The target was a DUF3892 domain-containing protein from Lentilactobacillus hilgardii: MEYQIIAIHLNQRSKSKKITKVRLSNGEVQTAFLIAANLMNHDKYYYVIHDAASTKFPIKCDYTIYGTPFIKTVARDTNSKDDLLKLPKF

The starting binder was a nanobody, numbered here sequentially along its chain: QVQLVEYGGGSVQAGGYLRLSCVASGSIFSGYVMGWYRQAPGKERELVASITDDGITLYADSVKGRFTISRDNAKNTVYLQMNSLKPEDTAVYYCAALDIETLEISYWGQGTQVTVSS

Predicted starting complex, target first:
């Protein structure tokens, strides 16, 4: 399956803000745990940005020292901002 | 307040199996991810497996296909079935409860030793 992320949730009670939930274009909200499991099953997740709405930008899971997944964009170059963080928040 | 107590550790030969259990004193129903961690001598504590309250599992690559995590919410217990054990699985195994909102471990168990001899 291929899923479009349209909004992100940052965990509120952490010292570092991490993307722990996303809203998909189909209305579903998924946790980083479900996304990590689905990525292992070869599902794909992407987002689009306003200036490049036809371009699908991939995401990945990264992990804390406790092995807890959180969502990041796949790096494009050294000068890119994290465009995933520009999505609407919920 | 939750306390976590591990059972089932011990010594086995390579290729053997063990089943660990983690009994929680208190409610760990919603909002916690339960996990098994291990620490070998001279190494950092690492995640082995985790399970969400609705049954989503994650495994370390080194144990995938050999270990199975499960939970019985009625008994407030988490299990780790360890099959095809290898000497590199030798470690102290810890049960832990992780708060999904903070991404921090809220509770650790005391640990149980698993020793795998070749």
């Amino acid at each position: 399956m291929e899923y479009q992320i349209i909004a992100i949730h940052l965990n509120q009670r952490s010292k570092s803000k991490k993307i722990t939930k996303v809203r998909l274009s189909n209305g579903e909200v998924q946790t980083a745990f479900l996304i990590a499991a689905n990525l292992m099953n070869h599902d794909k997740y992407y987002y689009v940005i306003h200036d490049a709405a036809s371009t699908k930008f991939p995401i990945k899971c990264d992990y804390t020292i406790y092995g807890t997944p959180f969502i990041k964009t796949v790096a494009r170059d050294t000068n890119s901002k994290d465009d995933l963080l520009k999505l609407p928040k919920f | 307040q939750v306390q976590l107590v591990e059972y089932g550790g011990g010594s086995v030969q390579a290729g053997g199996y063990l089943r660990l259990s983690c009994v929680a004193s208190g409610s760990i129903f919603s909002g916690y991810v339960m996990g098994w961690y291990r620490q070998a001598p001279g190494k950092e504590r690492e995640l082995v497996a985790s399970i969400t309250d609705d049954g989503i599992t994650l495994y370390a690559d080194s144990v995938k296909g050999r270990f199975t995590i499960s939970r019985d919410n009625a008994k407030n217990t988490v299990y780790l079935q360890m099959n095809s054990l290898k000497p590199e699985d030798t470690a102290v195994y810890y049960c832990a409860a992780l708060d999904i909102e903070t991404l921090e471990i809220s509770y650790w168990g005391q640990g149980t030793q698993v020793t795998v001899s070749s």

Let's begin with the site. The target offered a helix bearing F33, L34, A37 and M40, a strand-and-loop segment from T64 to P69, and a polar stretch from H9 to K21. The nanobody gathered residues from all three CDRs around target F33, while its Y37, I105 and W108 met target Y66.

Every structure and binding outcome here was a computer prediction, with nothing measured. Each variant was built on the best design so far, which I'll call the template.

## Variant 1: I56T and L98F

The binder's I56, in CDR2, lay against target F33 and L34, and its L98, in CDR3, against T68. It would seem that I56T with L98F left predicted affinity lower. No reliable pose emerged, so we cannot say whether polarity at 56 or bulk at 98 mattered more.

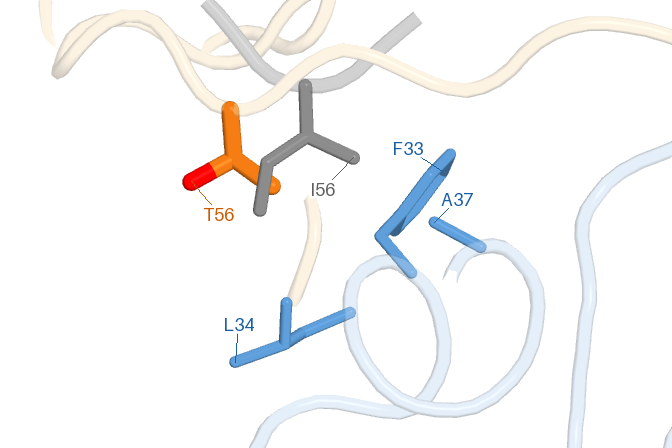
I56T is shown near target F33, L34 and A37, with the old side chain gray, the new one orange and target residues blue. Here and below, any dashes link polar atoms that lie close in one sampled model; the text counts only contacts that most of the models share.

## Variant 2: I56M and L103H

Here I56 changed along with CDR3's L103, which touched target K18, T20 and T68. The binder bearing I56M and L103H was predicted to underperform the template by a wide margin. Its placement was uncertain. Polar histidine may have been a poor substitute for leucine, but methionine could equally have been responsible.

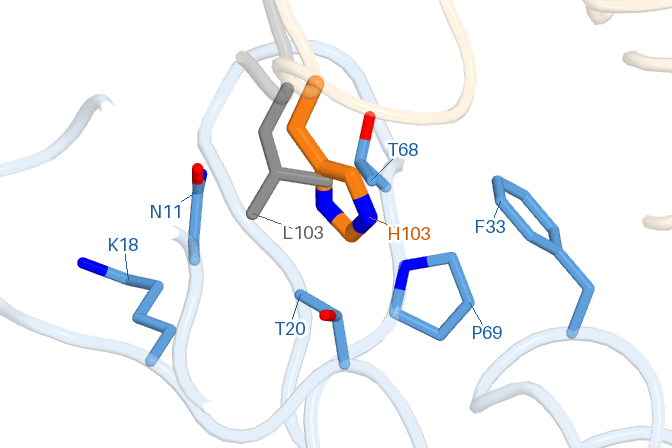
L103H is shown with target K18, T20 and T68.

## Variant 3: T102E and S106D

In CDR3, T102 only grazed target N11, R13 and S14, and S106 had no lasting contact. The T102E, S106D variant's modelled grip was tighter than before, and it became the template.

E102 lay along target N11, Q12 and R13, hydrogen bonding to each, while D106 formed a salt bridge with R13. Nearby, the binder's E101 gained a backbone hydrogen bond to target T20. Acidic side chains plausibly suited this arginine-bearing loop, though the credit belonged to the pair.

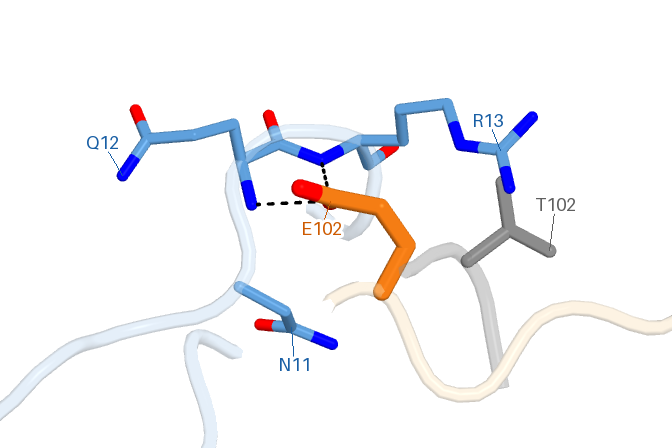
T102E is shown with target N11, Q12 and R13.

## Variant 4: I56L and L58A

In CDR2, I56 now touched target L34, and L58 touched F33 and P69. Together, I56L and L58A decreased the binder's predicted affinity. There was no dependable pose to inspect, but alanine probably removed useful hydrophobic surface.

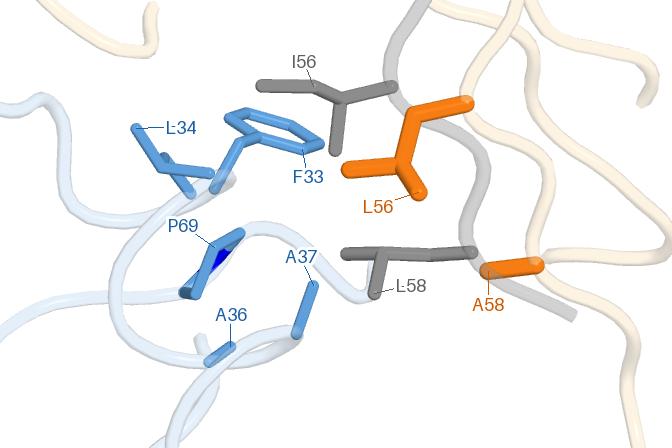
I56L and L58A are shown near target F33, L34 and P69.

## Variant 5: V33I

The binder's V33, in CDR1, rested on target F33. In terms of predicted binding, V33I was a step backward from the template. The complex could not be modelled with confidence; perhaps even one extra carbon crowded the ring.

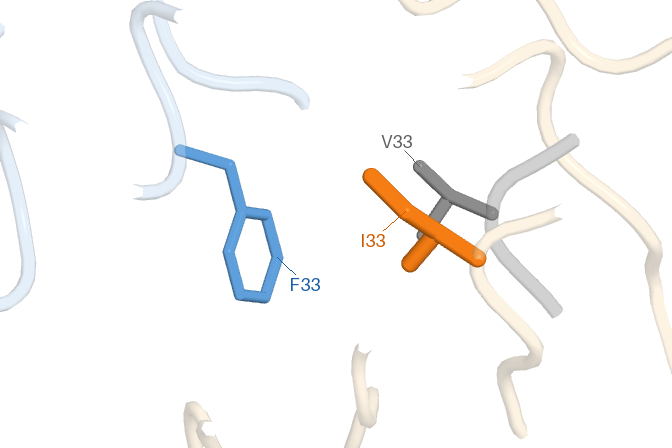
V33I is shown beside target F33.

## Variant 6: T57G and L98R

CDR2's T57 had no persistent contact, while L98 touched target F33 and T68. It would seem that T57G with L98R left predicted affinity higher, and both were carried forward.

R98 still lay against target T68 and added a hydrogen bond to it, while G57 just brushed F33. The binder's S50 now met target F33, and its L58 reached A37 and M40, although I56 left L34 and D99 lost a salt bridge with R13. Glycine may have let CDR2 settle against the helix, but its share could not be separated from arginine's.

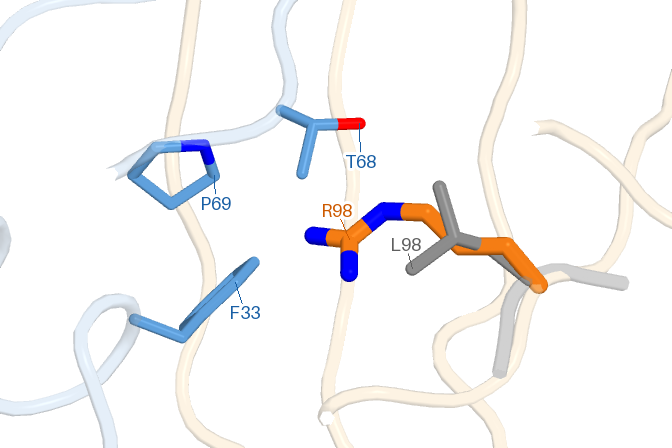
L98R is shown with target F33, T68 and P69.

## Variant 7: R98Y and E102D

R98 hydrogen bonded to target T68, and E102 ran along N11 to R13, by now with a salt bridge to R13. The binder bearing R98Y and E102D was predicted to perform like the template, which stayed.

Y98 touched T68 without the hydrogen bond, and the shorter D102 held only R13, salt bridge included. The lost bonds were apparently dispensable, or offset by the binder's L103 meeting target T20.

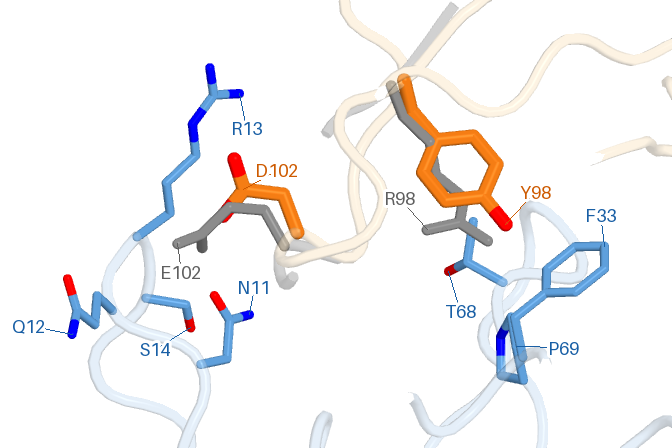
E102D and R98Y are shown with target N11, Q12, R13 and T68.

## Variant 8: V33I

On the newer template, the binder's V33 still contacted target F33. The V33I variant's predicted grip was far looser than before. Again no trustworthy pose resulted, reinforcing the idea that space here was limited.

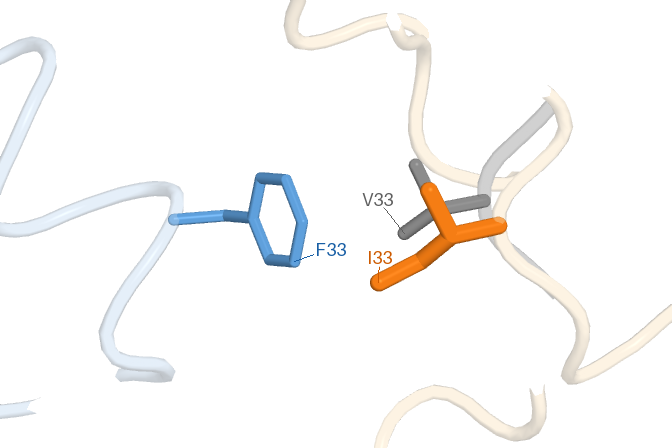
V33I is shown next to target F33.

## Variant 9: G55L

G55, in CDR2, made no regular contact with the target. The G55L change did not appreciably alter predicted affinity and was not kept. Leucine found no partner either, so this position probably lay outside the interface.

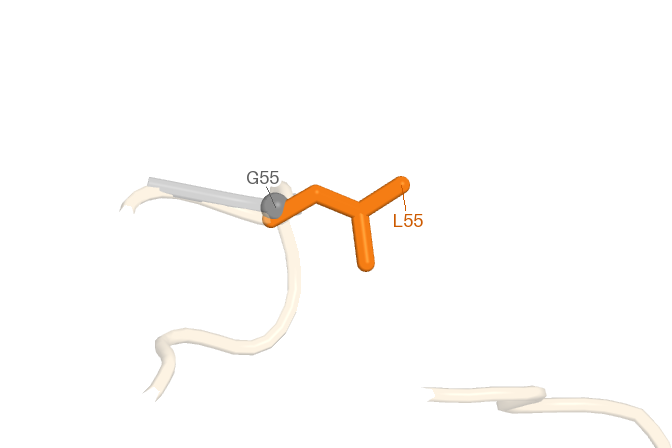
G55L is shown with no target residue close enough to draw.

## Variant 10: I51L and I105L

CDR2's I51 skimmed target F33, and CDR3's I105 sat against Y66. For predicted binding, I51L with I105L was a step back from the template.

L51 lost its faint contact, while L105 kept Y66. Among other shifts, the binder's W108 left target Y66, its S50 left F33, and its L58 traded M40 for P69. Moving a side-chain branch may have been enough to disturb the neighbors.

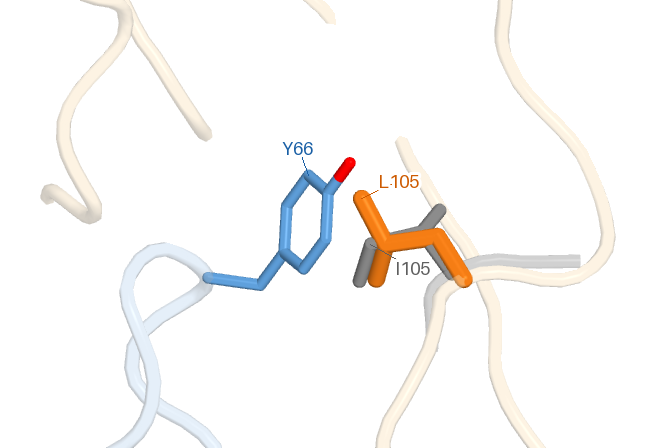
I105L is shown beside target Y66.

## Variant 11: R98L and D106E

R98 held its hydrogen bond to target T68, and D106 its salt bridge with R13. It would seem that R98L with D106E left predicted affinity much lower.

L98 touched T68 without bonding, and E106 kept the salt bridge. The binder's L103 lost target N11 and a backbone hydrogen bond to T68, and its L58 lost M40. Since tyrosine at 98 had also lacked arginine's bond, that loss alone seemed insufficient; the two mutations may have displaced CDR3.

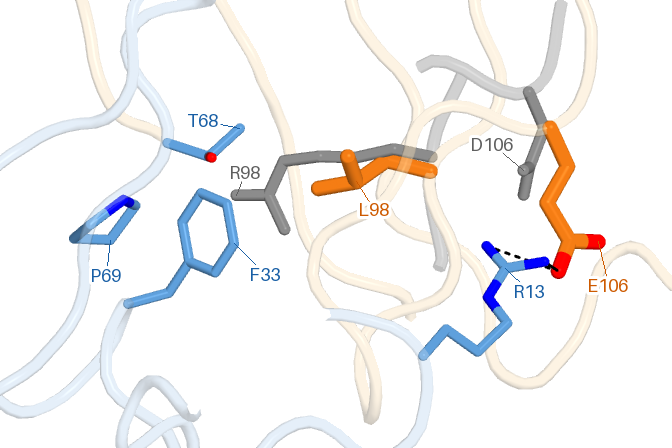
R98L and D106E are shown with target R13 and T68.

## Variant 12: L58I

L58 lay across F33, A37 and M40 of the target helix. The binder bearing L58I was expected to underperform the template. Isoleucine kept F33 but touched P69 in place of A37 and M40, and the binder's S50 came off F33. Branching nearer the backbone likely fitted this surface less well.

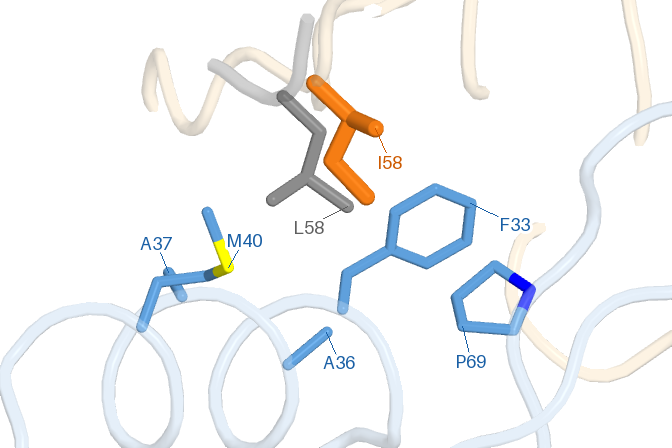
L58I is shown with target F33, A37, M40 and P69.

## Variant 13: T52D

T52, in CDR2, pressed against target F33. The T52D variant's predicted grip was far tighter than before, making it the new template.

D52 also pressed against F33, and no new bond to the target appeared, so the contacts did not explain the gain. Aspartate might have steadied the CDR2 turn, but that is conjecture.

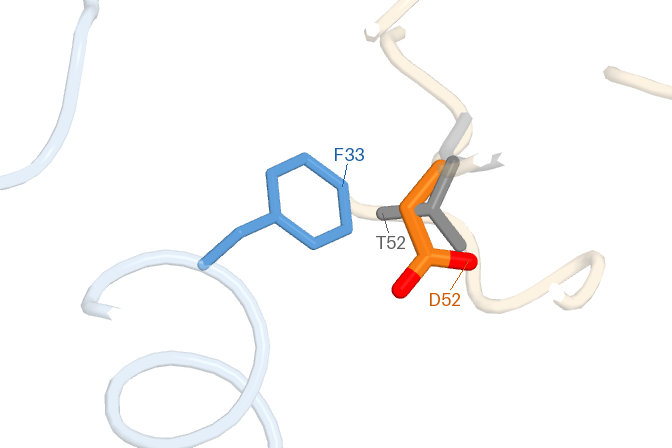
T52D is shown beside target F33.

## Variant 14: E101S

CDR3's E101 made a backbone hydrogen bond to target T20 and a salt bridge with K21. The E101S change left the binder's computed affinity about the same, and glutamate was retained. Serine preserved the backbone bond and hydrogen bonded to K21, suggesting that a charge was optional here.

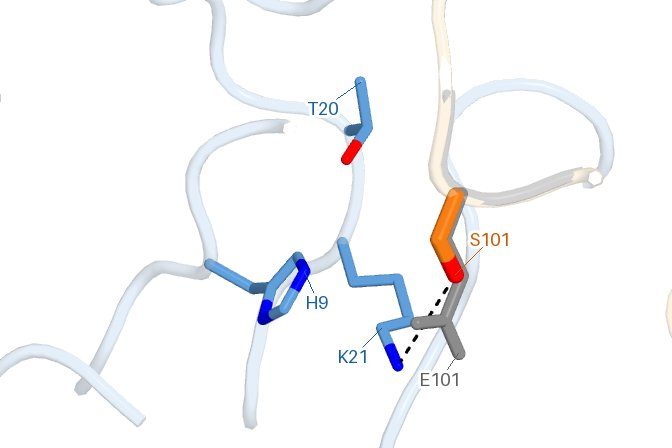
E101S is shown with target H9, T20 and K21.

## Variant 15: S50I and E102D

CDR2's S50 touched target F33, and E102 spanned N11 to R13. In predicted binding, S50I with E102D was a step backward.

I50 still met F33, and D102 again held only R13. The binder's L58 slid from target A37 and M40 to P69, and its I100 lost T31. Because E102D had been tolerated alongside R98Y, bulk at 50 was the likelier cause.

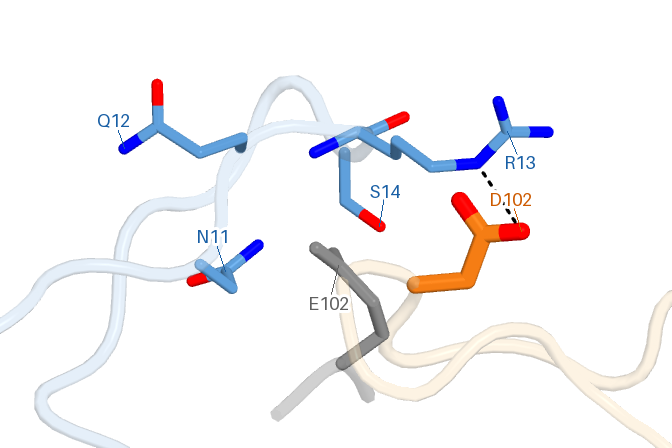
E102D is shown with target N11, Q12, R13 and S14.

## Variant 16: R98P and E102V

R98 bonded to target T68, and E102 to Q12 and R13. It would seem that R98P with E102V left predicted affinity far lower. No convincing pose was found. Proline may have distorted CDR3, and valine could not form a salt bridge with R13.

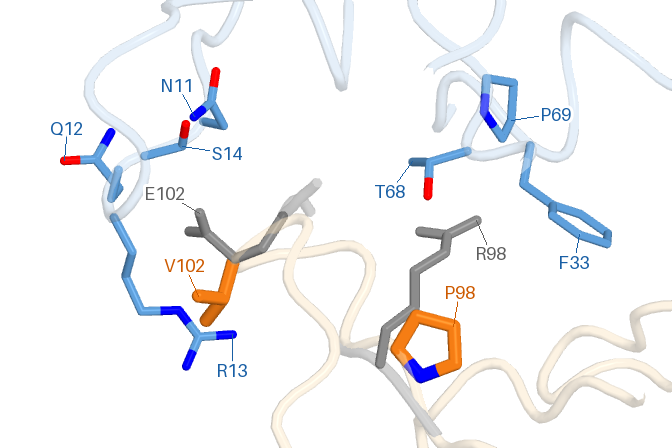
E102V and R98P are shown near target R13 and T68, with the variant laid onto the template's pose.

## Variant 17: L58I and I105W

L58 covered target F33, A36, A37 and M40, and I105 lay on Y66. The binder bearing L58I and I105W was predicted to fall far short of the template.

This time I58 kept leucine's partners. W105 barely reached target Y66 and T68, and the binder's W108 lost Y66. Tryptophan was probably too large for that cluster, though L58I had already been unfavorable alone.

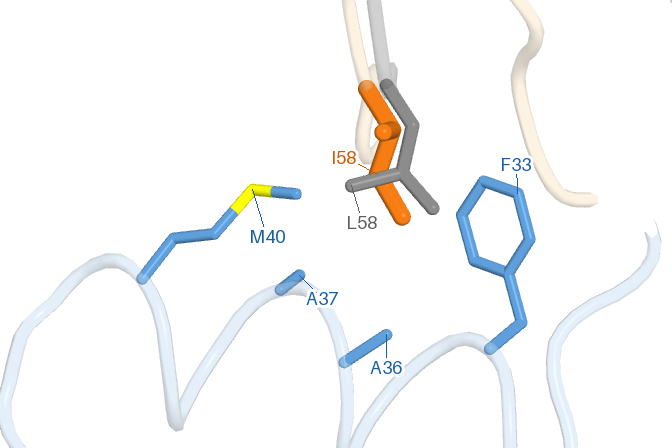
L58I is shown with target F33, A36, A37 and M40.

## Variant 18: S50L

The binder's small S50 sat against target F33. The S50L variant's modelled grip was much looser than before. Leucine still touched F33, so the contacts offered no explanation, but crowding would fit both this result and the S50I variant.

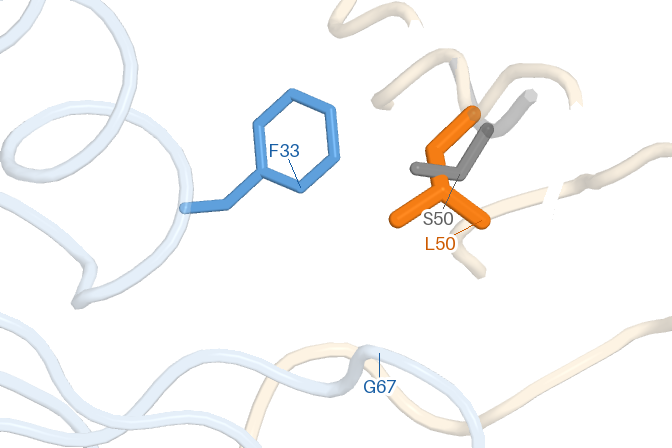
S50L is shown with target F33 and G67.

## Variant 19: S50R and L103T

S50 met target F33, while L103 touched N11, K18 and T64 and made a backbone hydrogen bond to T68. Together, S50R and L103T sharply decreased predicted affinity. The pose was unresolved; arginine may have crowded F33, and threonine may have lacked leucine's reach.

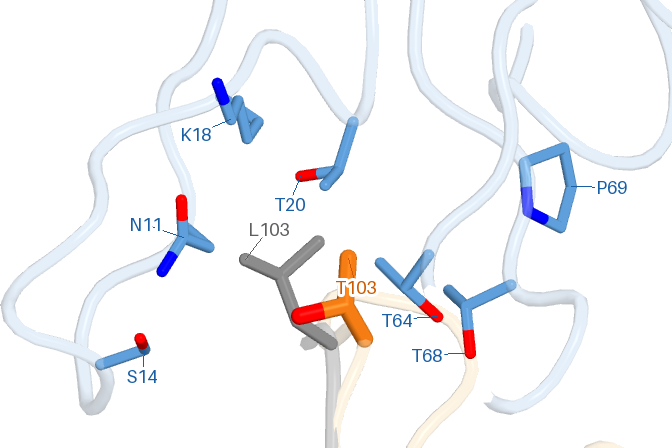
L103T is shown near target N11, K18, T64 and T68, with the variant laid onto the template's pose.

## What this target wants

The best design came from variant 13 and carried T52D, T57G, L98R, T102E and S106D. It had a confidently modelled interface and was predicted to bind far better than the start: QVQLVEYGGGSVQAGGYLRLSCVASGSIFSGYVMGWYRQAPGKERELVASIDDDGIGLYADSVKGRFTISRDNAKNTVYLQMNSLKPEDTAVYYCAARDIEELEIDYWGQGTQVTVSS

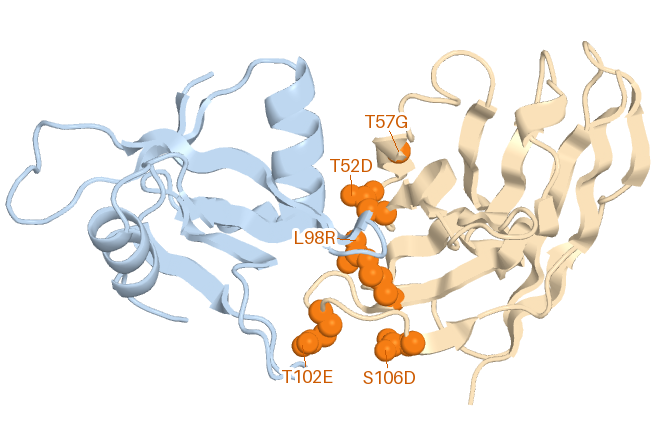
The final complex is shown with the target pale blue, the binder pale orange and side chains that differ from the start as orange spheres.

Around target F33, the predictions favored a close fit over added bulk: binder valine at 33, serine at 50, aspartate at 52, and leucine at 58 extending along the helix. Isoleucines at 56 and 100 completed that cluster, and glycine at 57 was favored together with arginine at 98, which bonded to target T68.

At target R13, they favored acidic side chains at binder positions 102 and 106. The binder's 101 accepted glutamate or serine beside target K21, while its L103 lay against N11, K18 and T64. At target Y66, they favored keeping binder I105, alongside the framework's Y37 and W108, neither of which was varied.

The predictions argued against enlarging binder positions 33 and 50 or putting isoleucine at 58. Replacing I56, L103 or I105 also looked unfavorable, although those changes were only ever tested in pairs.